Engineer: The target is major sperm protein from Pristionchus: MSVAADPATCDIPVAGGTSTHALINSCPKRVAFKVRTSNNKYYRIKPVFGFIESGHSSNLEVTRLPGGPDKADRLHVVYVEVSPDVKVAEKALQGSATKQFIVPLGGPGQPGSDPDLSAVTPV

The starting nanobody is: EVKLVESGGGLVQPGGSLRLSCAASGSLSSLDVVGWYRQTPGKQRDLVADIFGEDYTDYGDSVKGRFTISRDNTKNTVYLQMNSLKPEDTAVYYCYGVDRRLKTYWGQGTQVTVSS

Structure prediction before any mutation:
Amino acid sequence: MSVAADPATCDIPVAGGTSTHALINSCPKRVAFKVRTSNNKYYRIKPVFGFIESGHSSNLEVTRLPGGPDKADRLHVVYVEVSPDVKVAEKALQGSATKQFIVPLGGPGQPGSDPDLSAVTPV
Amino acid sequence: EVKLVESGGGLVQPGGSLRLSCAASGSLSSLDVVGWYRQTPGKQRDLVADIFGEDYTDYGDSVKGRFTISRDNTKNTVYLQMNSLKPEDTAVYYCYGVDRRLKTYWGQGTQVTVSS
């Protein structure tokens, strides 16, 4: 059981733009999540933290500012199952029992050619 | 494969400073995430600070404004500058890394003790 992004990749041109992705929670419990980018100069993420109820999804907006190099970047999604009484996602994500996955941002990497881009947490 | 070795721990008075170093045996630039967790007995490891990609830094709430993470890829080293230390900062500090295939690496830990 895991969290996954749909679309699983993000390709916004250097000229800028916005892409929307559903973060889908297929875990049996509510999750807290955090999203960040390998290129903080040219990408903005909304929201950075949040919760997703079991069997539900949350929209993630990725905005690219114009400029910068046309290179492969990555979103890092970290999540953890939480009990119903957890109120602050950021605090729940400070422990080491989290799971993670990558959403590719542009560049030559394609889905299916890089197994580390799977929605399932690797070993 | 990457091996992480921490150094710089020790005993320090409240209000003091320490700098931790984490030497990587492989190329540090191969790690997407580099950072530090800390653990007190009986508790899980908690995030202190990490860097994702080029410059995306995160800090644990209790250390914001006092600790600074940095890395030097030419020296294959991650640093944690710890200022204004408090007794509650006493813990084992672990270096932590994640490569692009999402394999995780942990160091063996270095003890930091803050006592009056």

Where do they meet?

Analyst: Along the target's strands, including basic Lys34, Arg36 and Arg74, and the neighboring loops and helix. All structures and binding effects here come from computation rather than measurement. Numbering is sequential along each chain, with no antibody scheme.

Engineer: Would serine in place of the binder's Arg100, in CDR3, be worth keeping?

Analyst: No, predicted binding declines, and no reliable pose emerges. Arginine lies against the target's Arg74 despite their like charges, so its packing may outweigh the repulsion.

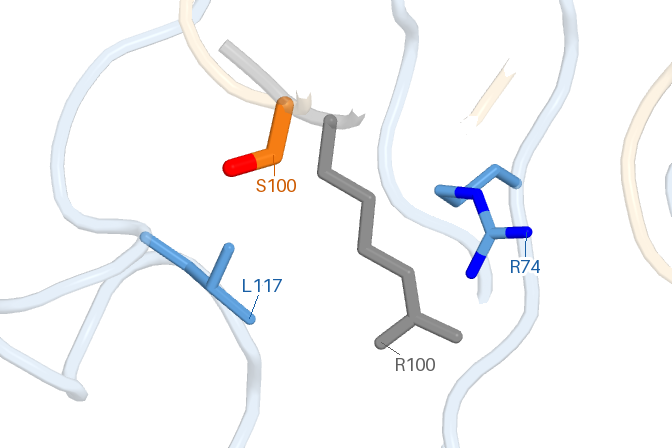
Serine in place of Arg100 near target Arg74, with the old side chain gray, the new one orange and target residues blue. Each close-up shows one of several predicted models, with close polar atoms joined by dashes; a bond that most other predictions lack is treated as absent in the text.

Engineer: How would you characterise glutamine in place of Asp55, in CDR2?

Analyst: Impaired binding is predicted, with an uncertain pose. Aspartate only grazes the target's Asn40, so contacts don't explain the loss.

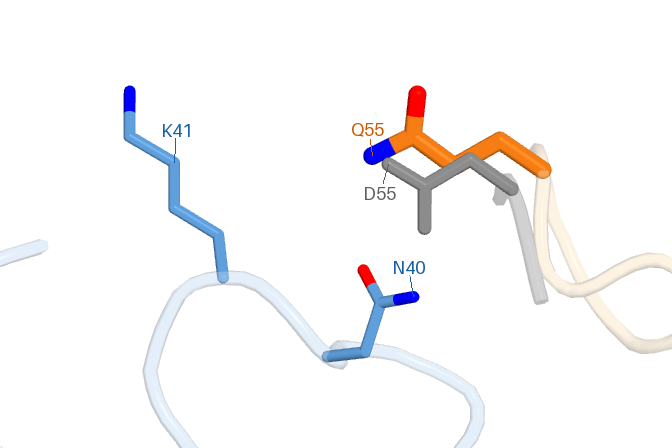
Glutamine in place of Asp55, near target Asn40 and Lys41.

Engineer: Is serine in place of CDR1's Asp32, with leucine in place of CDR2's Phe52, an improvement?

Analyst: No, it's a large predicted step backward, without a dependable pose. Asp32 forms a salt bridge with the target's Arg74, while Phe52 covers target residues 36 to 38, Arg74 and His76. Either replacement could be responsible.

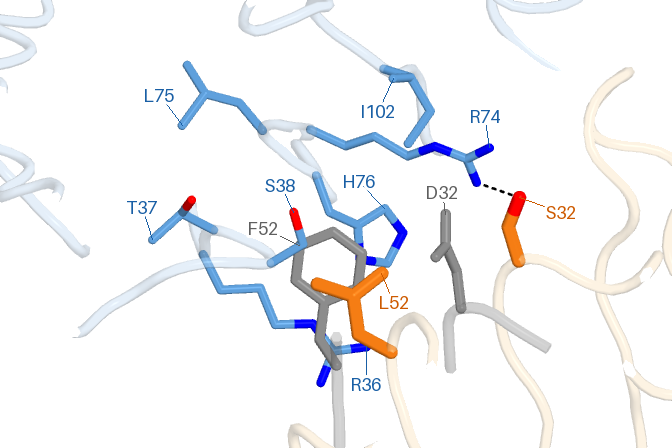
Serine in place of Asp32 and leucine in place of Phe52, near target Arg36, Arg74 and His76.

Engineer: Does leucine in place of Phe52, with glutamine in place of Tyr56, reduce affinity?

Analyst: No, it raises predicted affinity, making this the best design so far. Leucine keeps the ring's contacts except Arg74. Where tyrosine only packs, glutamine hydrogen-bonds to the target's Asn40 and Arg36 backbone, plausibly suiting this polar edge. The binder's Asp32 gains a hydrogen bond to target His76, though Asp58 loses its bridge to target Arg36. Leucine's acceptance here casts suspicion on the earlier Ser32.

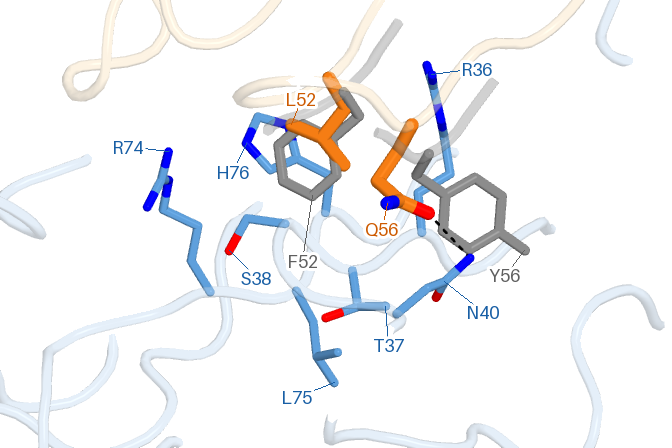
Leucine in place of Phe52 and glutamine in place of Tyr56, near target Arg36, Ser38 and Asn40.

Engineer: What's the effect of threonine in place of Asp99, in CDR3?

Analyst: Positive, as modelled, so it carries forward. Neither residue steadily touches the target. An unfavorable approach between binder Asp61 and target Glu90 disappears, but the cause of the gain is unclear.

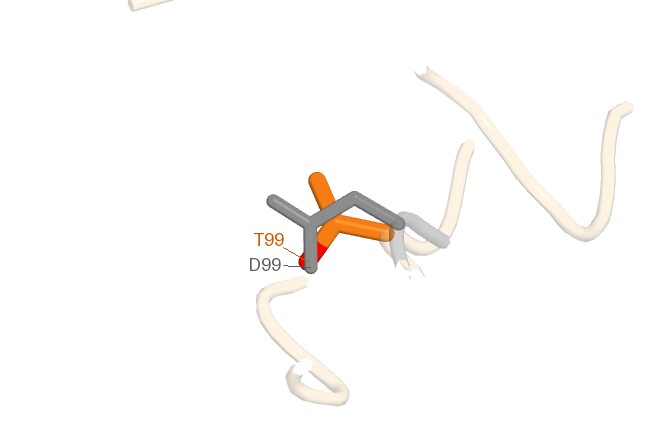
Threonine in place of Asp99, with no target residue close enough to draw.

Engineer: What do glycine in place of Asp58 and tyrosine in place of CDR3's Val98 do?

Analyst: They greatly weaken predicted binding. Tyrosine reaches the target's Gln100 and Phe101, but glycine gives up a salt bridge to target Lys34. The pose shifts, and the binder's Gln56 loses its backbone hydrogen bond. The new packing apparently cannot compensate.

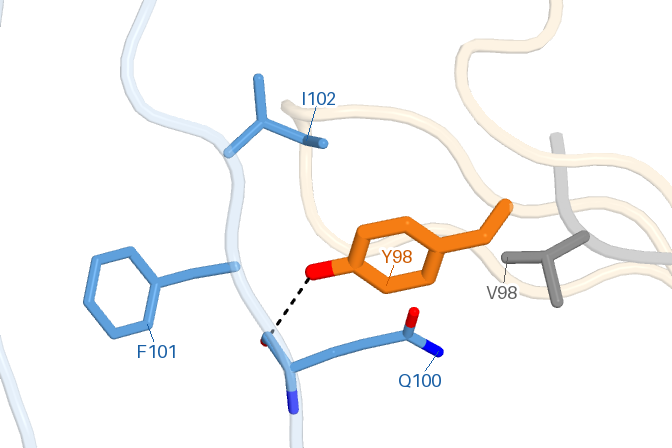
Tyrosine in place of Val98, near target Gln100, Phe101 and Ile102.

Engineer: Would leucine in place of Gln56, with glutamate in place of Asp58, be worth adopting?

Analyst: No, computed binding declines. Glutamate bridges both Lys34 and Arg36 on the target, but leucine cannot hydrogen-bond to target Asn40. That loss may matter, as may binder Asp61 nearing target Glu90 again.

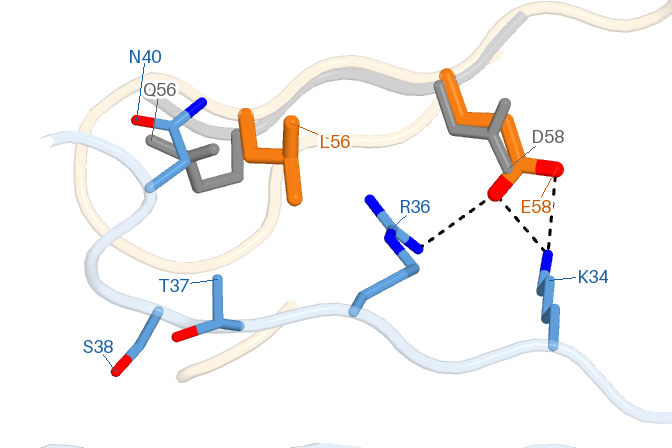
Leucine in place of Gln56 and glutamate in place of Asp58, near target Lys34, Arg36 and Asn40.

Engineer: Characterise tyrosine in place of Val33, with glycine in place of Arg100.

Analyst: Severely impaired binding is predicted, and the pose is unresolved. Valine barely reaches the target's Arg36 and His76. Glycine removes the packing against target Arg74, echoing serine's result there, though this pair cannot assign blame.

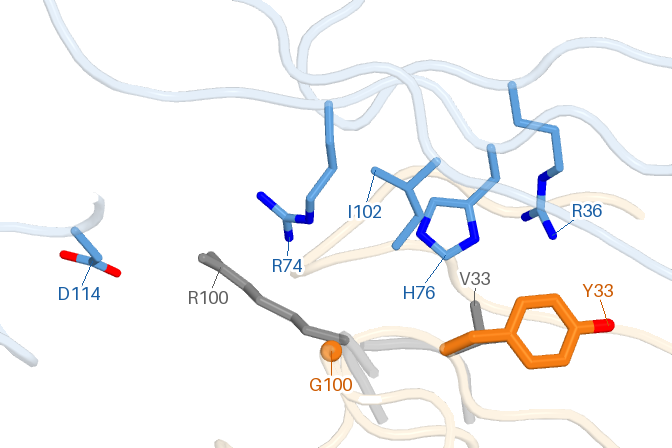
Tyrosine in place of Val33 and glycine in place of Arg100, overlaid on the earlier pose near target Arg74 and His76.

Engineer: Does asparagine in place of Asp50, with isoleucine in place of Leu52, beat the best design so far?

Analyst: No, it falls far behind in prediction, with no trustworthy pose. Asparagine lacks the charge for Asp50's salt bridge to target Arg36, and isoleucine, branching nearer the backbone, may fit leucine's spot poorly.

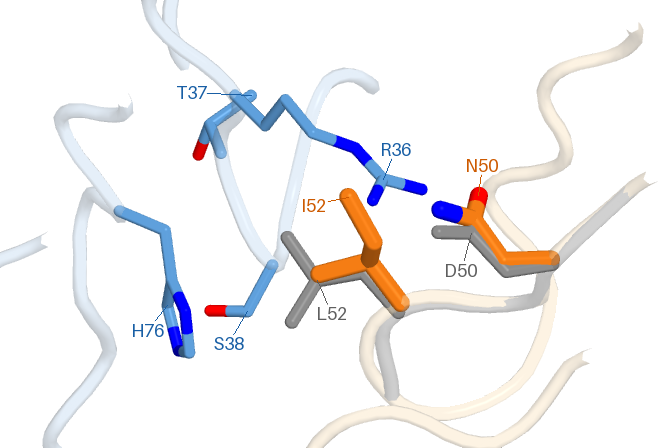
Asparagine in place of Asp50 and isoleucine in place of Leu52, overlaid on the earlier pose near target Arg36 and His76.

Engineer: Does arginine in place of Asp32, with leucine in place of Ile51, lower affinity?

Analyst: Yes, predicted affinity drops sharply, and the placement is uncertain. Ile51 hardly contacts the target. Asp32 engages target Arg74 and His76, so putting a positive charge there is the likelier problem.

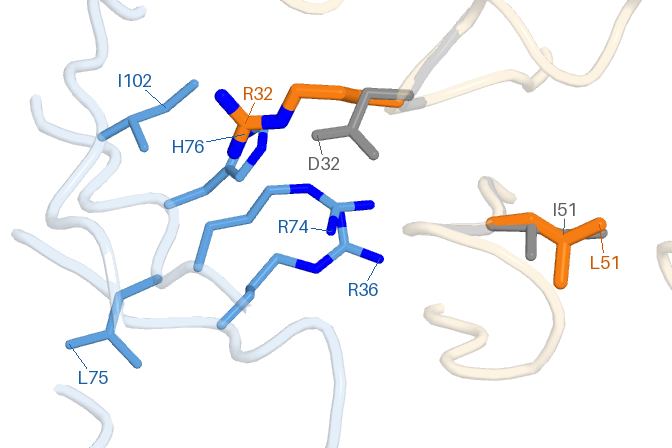
Arginine in place of Asp32 and leucine in place of Ile51, overlaid on the earlier pose near target Arg74 and His76.

Engineer: And tyrosine in place of Asp58?

Analyst: Negative, and strongly so in the prediction. Tyrosine hydrogen-bonds to the target's Glu90 and Gln94 but forfeits the bridge to Lys34, while binder Asp61 loses a hydrogen bond and nears Glu90. This lone replacement suggests the charge pair matters.

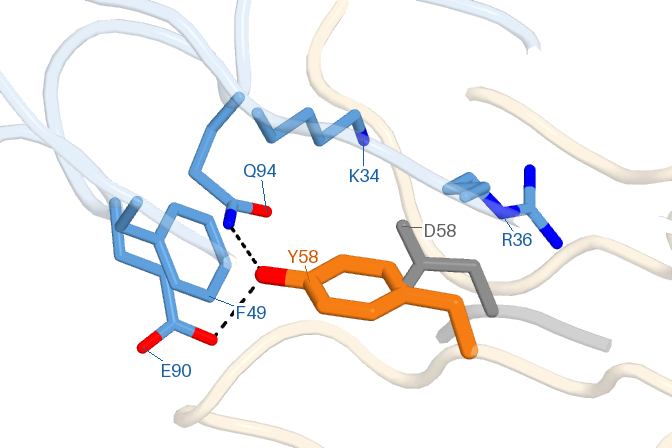
Tyrosine in place of Asp58, near target Lys34, Glu90 and Gln94.

Engineer: What happens with valine in place of Ile51 and tryptophan in place of Leu52?

Analyst: Modelled binding weakens greatly, leaving no convincing pose. Position 51 is marginal to the interface, whereas tryptophan may be too bulky for leucine's seat against target Arg36, Thr37, Ser38 and His76.

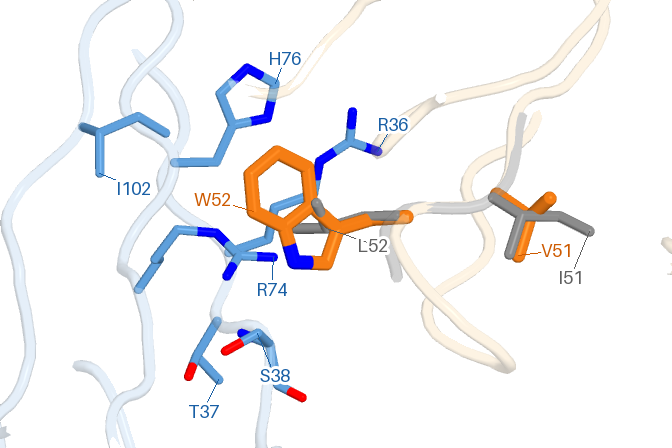
Valine in place of Ile51 and tryptophan in place of Leu52, near target Arg36, Ser38 and His76.

Engineer: Would phenylalanine in place of Leu52 and tyrosine in place of Gln56 be worth restoring?

Analyst: No, expected binding declines. Phenylalanine touches more of the target, and salt bridges return elsewhere, but the hydrogen bonds from binder Gln56 vanish, as does Asp32's to target His76. Those bonds seem more valuable than extra aromatic surface.

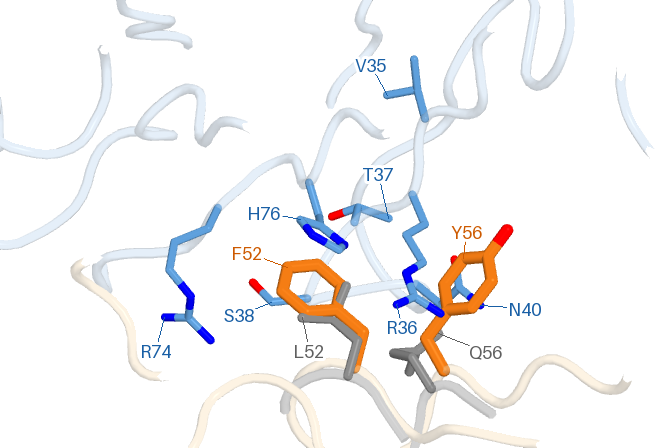
Phenylalanine in place of Leu52 and tyrosine in place of Gln56, near target Arg36, Asn40 and His76.

Engineer: How would you describe alanine in place of Asp50, with glutamate in place of Tyr59?

Analyst: Heavily impaired binding, by prediction, with no settled pose. Tyr59 only brushes the target's Gln94. Alanine removes the bridge to target Arg36, as asparagine does, though neither replacement appears alone.

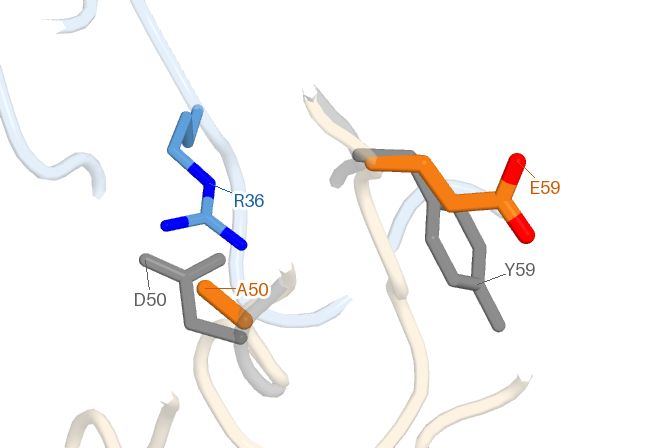
Alanine in place of Asp50 and glutamate in place of Tyr59, overlaid on the earlier pose near target Arg36.

Engineer: Is leucine in place of Val98, with asparagine in place of Leu102, an improvement?

Analyst: Yes, a predicted improvement, and both stay. Valine scarcely reaches the target's Gln100, while leucine packs along Gln100, Phe101 and Ile102. Asparagine keeps most of the old leucine's packing and hydrogen-bonds to the target's Ile102 backbone. The pose shifts, with framework Tyr37 leaving target Ser96 to hydrogen-bond with Gln100. The pair seems to suit a strand offering both nonpolar surface and free backbone.

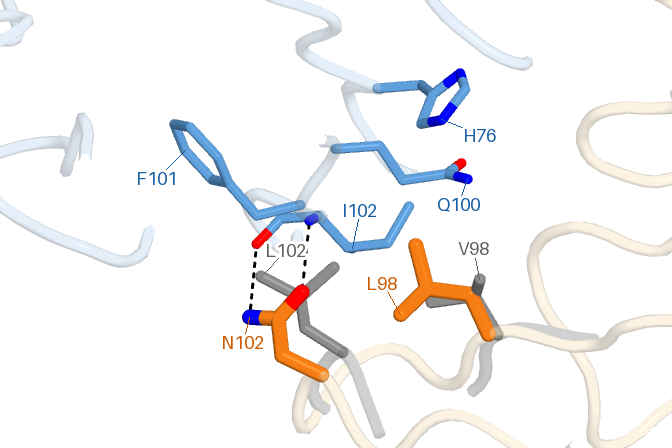
Leucine in place of Val98 and asparagine in place of Leu102, with the old binder overlaid on the new pose near target Gln100, Phe101 and Ile102.

Engineer: Does asparagine in place of Asp32, with aspartate in place of Gly53, reduce affinity?

Analyst: Yes, computed affinity falls steeply. Asparagine keeps its packing but loses the bridge to target Arg74. Asp53, where glycine barely makes contact, takes over that bridge and hydrogen-bonds to target Ser38, while binder Arg100 leaves target Pro104. Perhaps the charge's position matters, or the loop needs glycine.

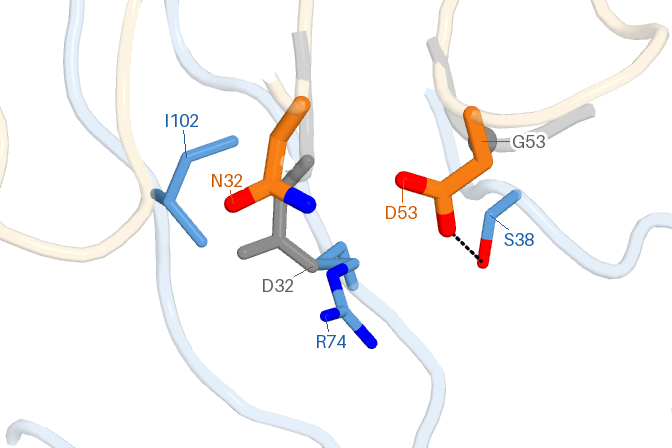
Asparagine in place of Asp32 and aspartate in place of Gly53, near target Ser38 and Arg74.

Engineer: What about tyrosine in place of Val33, with serine in place of Thr104?

Analyst: Positive, in the prediction, so both are kept. Tyrosine retains valine's contact with target His76 and extends to Gln100. Position 104 has no steady contact either way, making tyrosine the likelier contributor. Its earlier setback may reflect the accompanying Gly100 or the different pose.

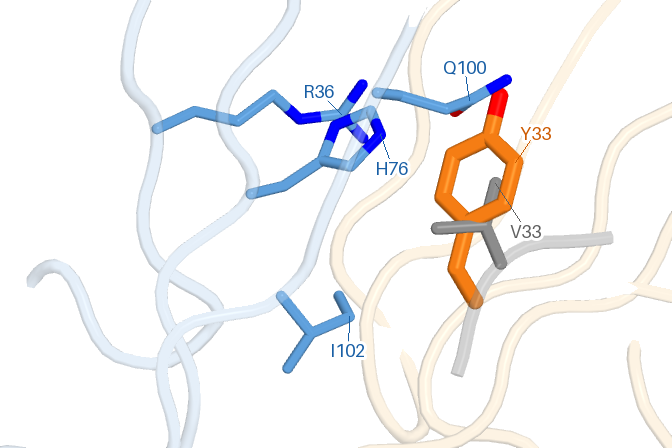
Tyrosine in place of Val33, near target His76 and Gln100.

Engineer: Which design is best overall?

Analyst: That one, with a confidently modelled interface and far better predicted binding than the start: EVKLVESGGGLVQPGGSLRLSCAASGSLSSLDYVGWYRQTPGKQRDLVADILGEDQTDYGDSVKGRFTISRDNTKNTVYLQMNSLKPEDTAVYYCYGLTRRNKSYWGQGTQVTVSS

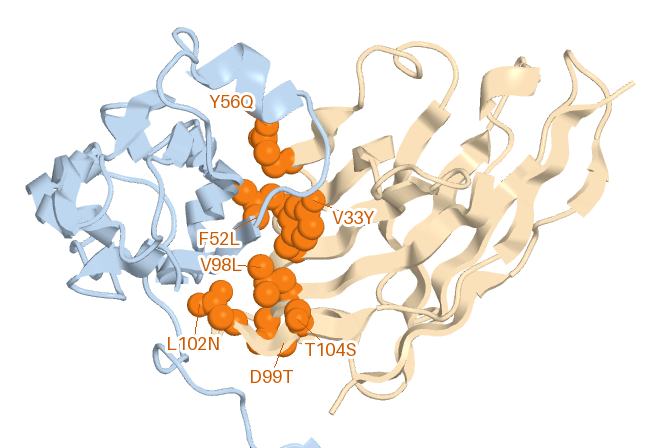
The final complex, with the target pale blue, the binder pale orange and side chains differing from the start as orange spheres.

Engineer: So what does this target want?

Analyst: The predictions favor binder aspartates at 32, 50 and 58, facing target Arg74, Arg36 and Lys34 respectively. They favor moderately sized leucine at 52 beside hydrogen-bonding glutamine at 56, and a long arginine at 100. Against target His76 and the strand from Gln100 to Ile102, they favor Tyr33 and Leu98 for packing and Asn102 for a backbone hydrogen bond. They argue against neutralizing or reversing those aspartates, replacing Asp55 with glutamine, shortening Arg100 or crowding position 52, although much of this evidence comes from paired replacements.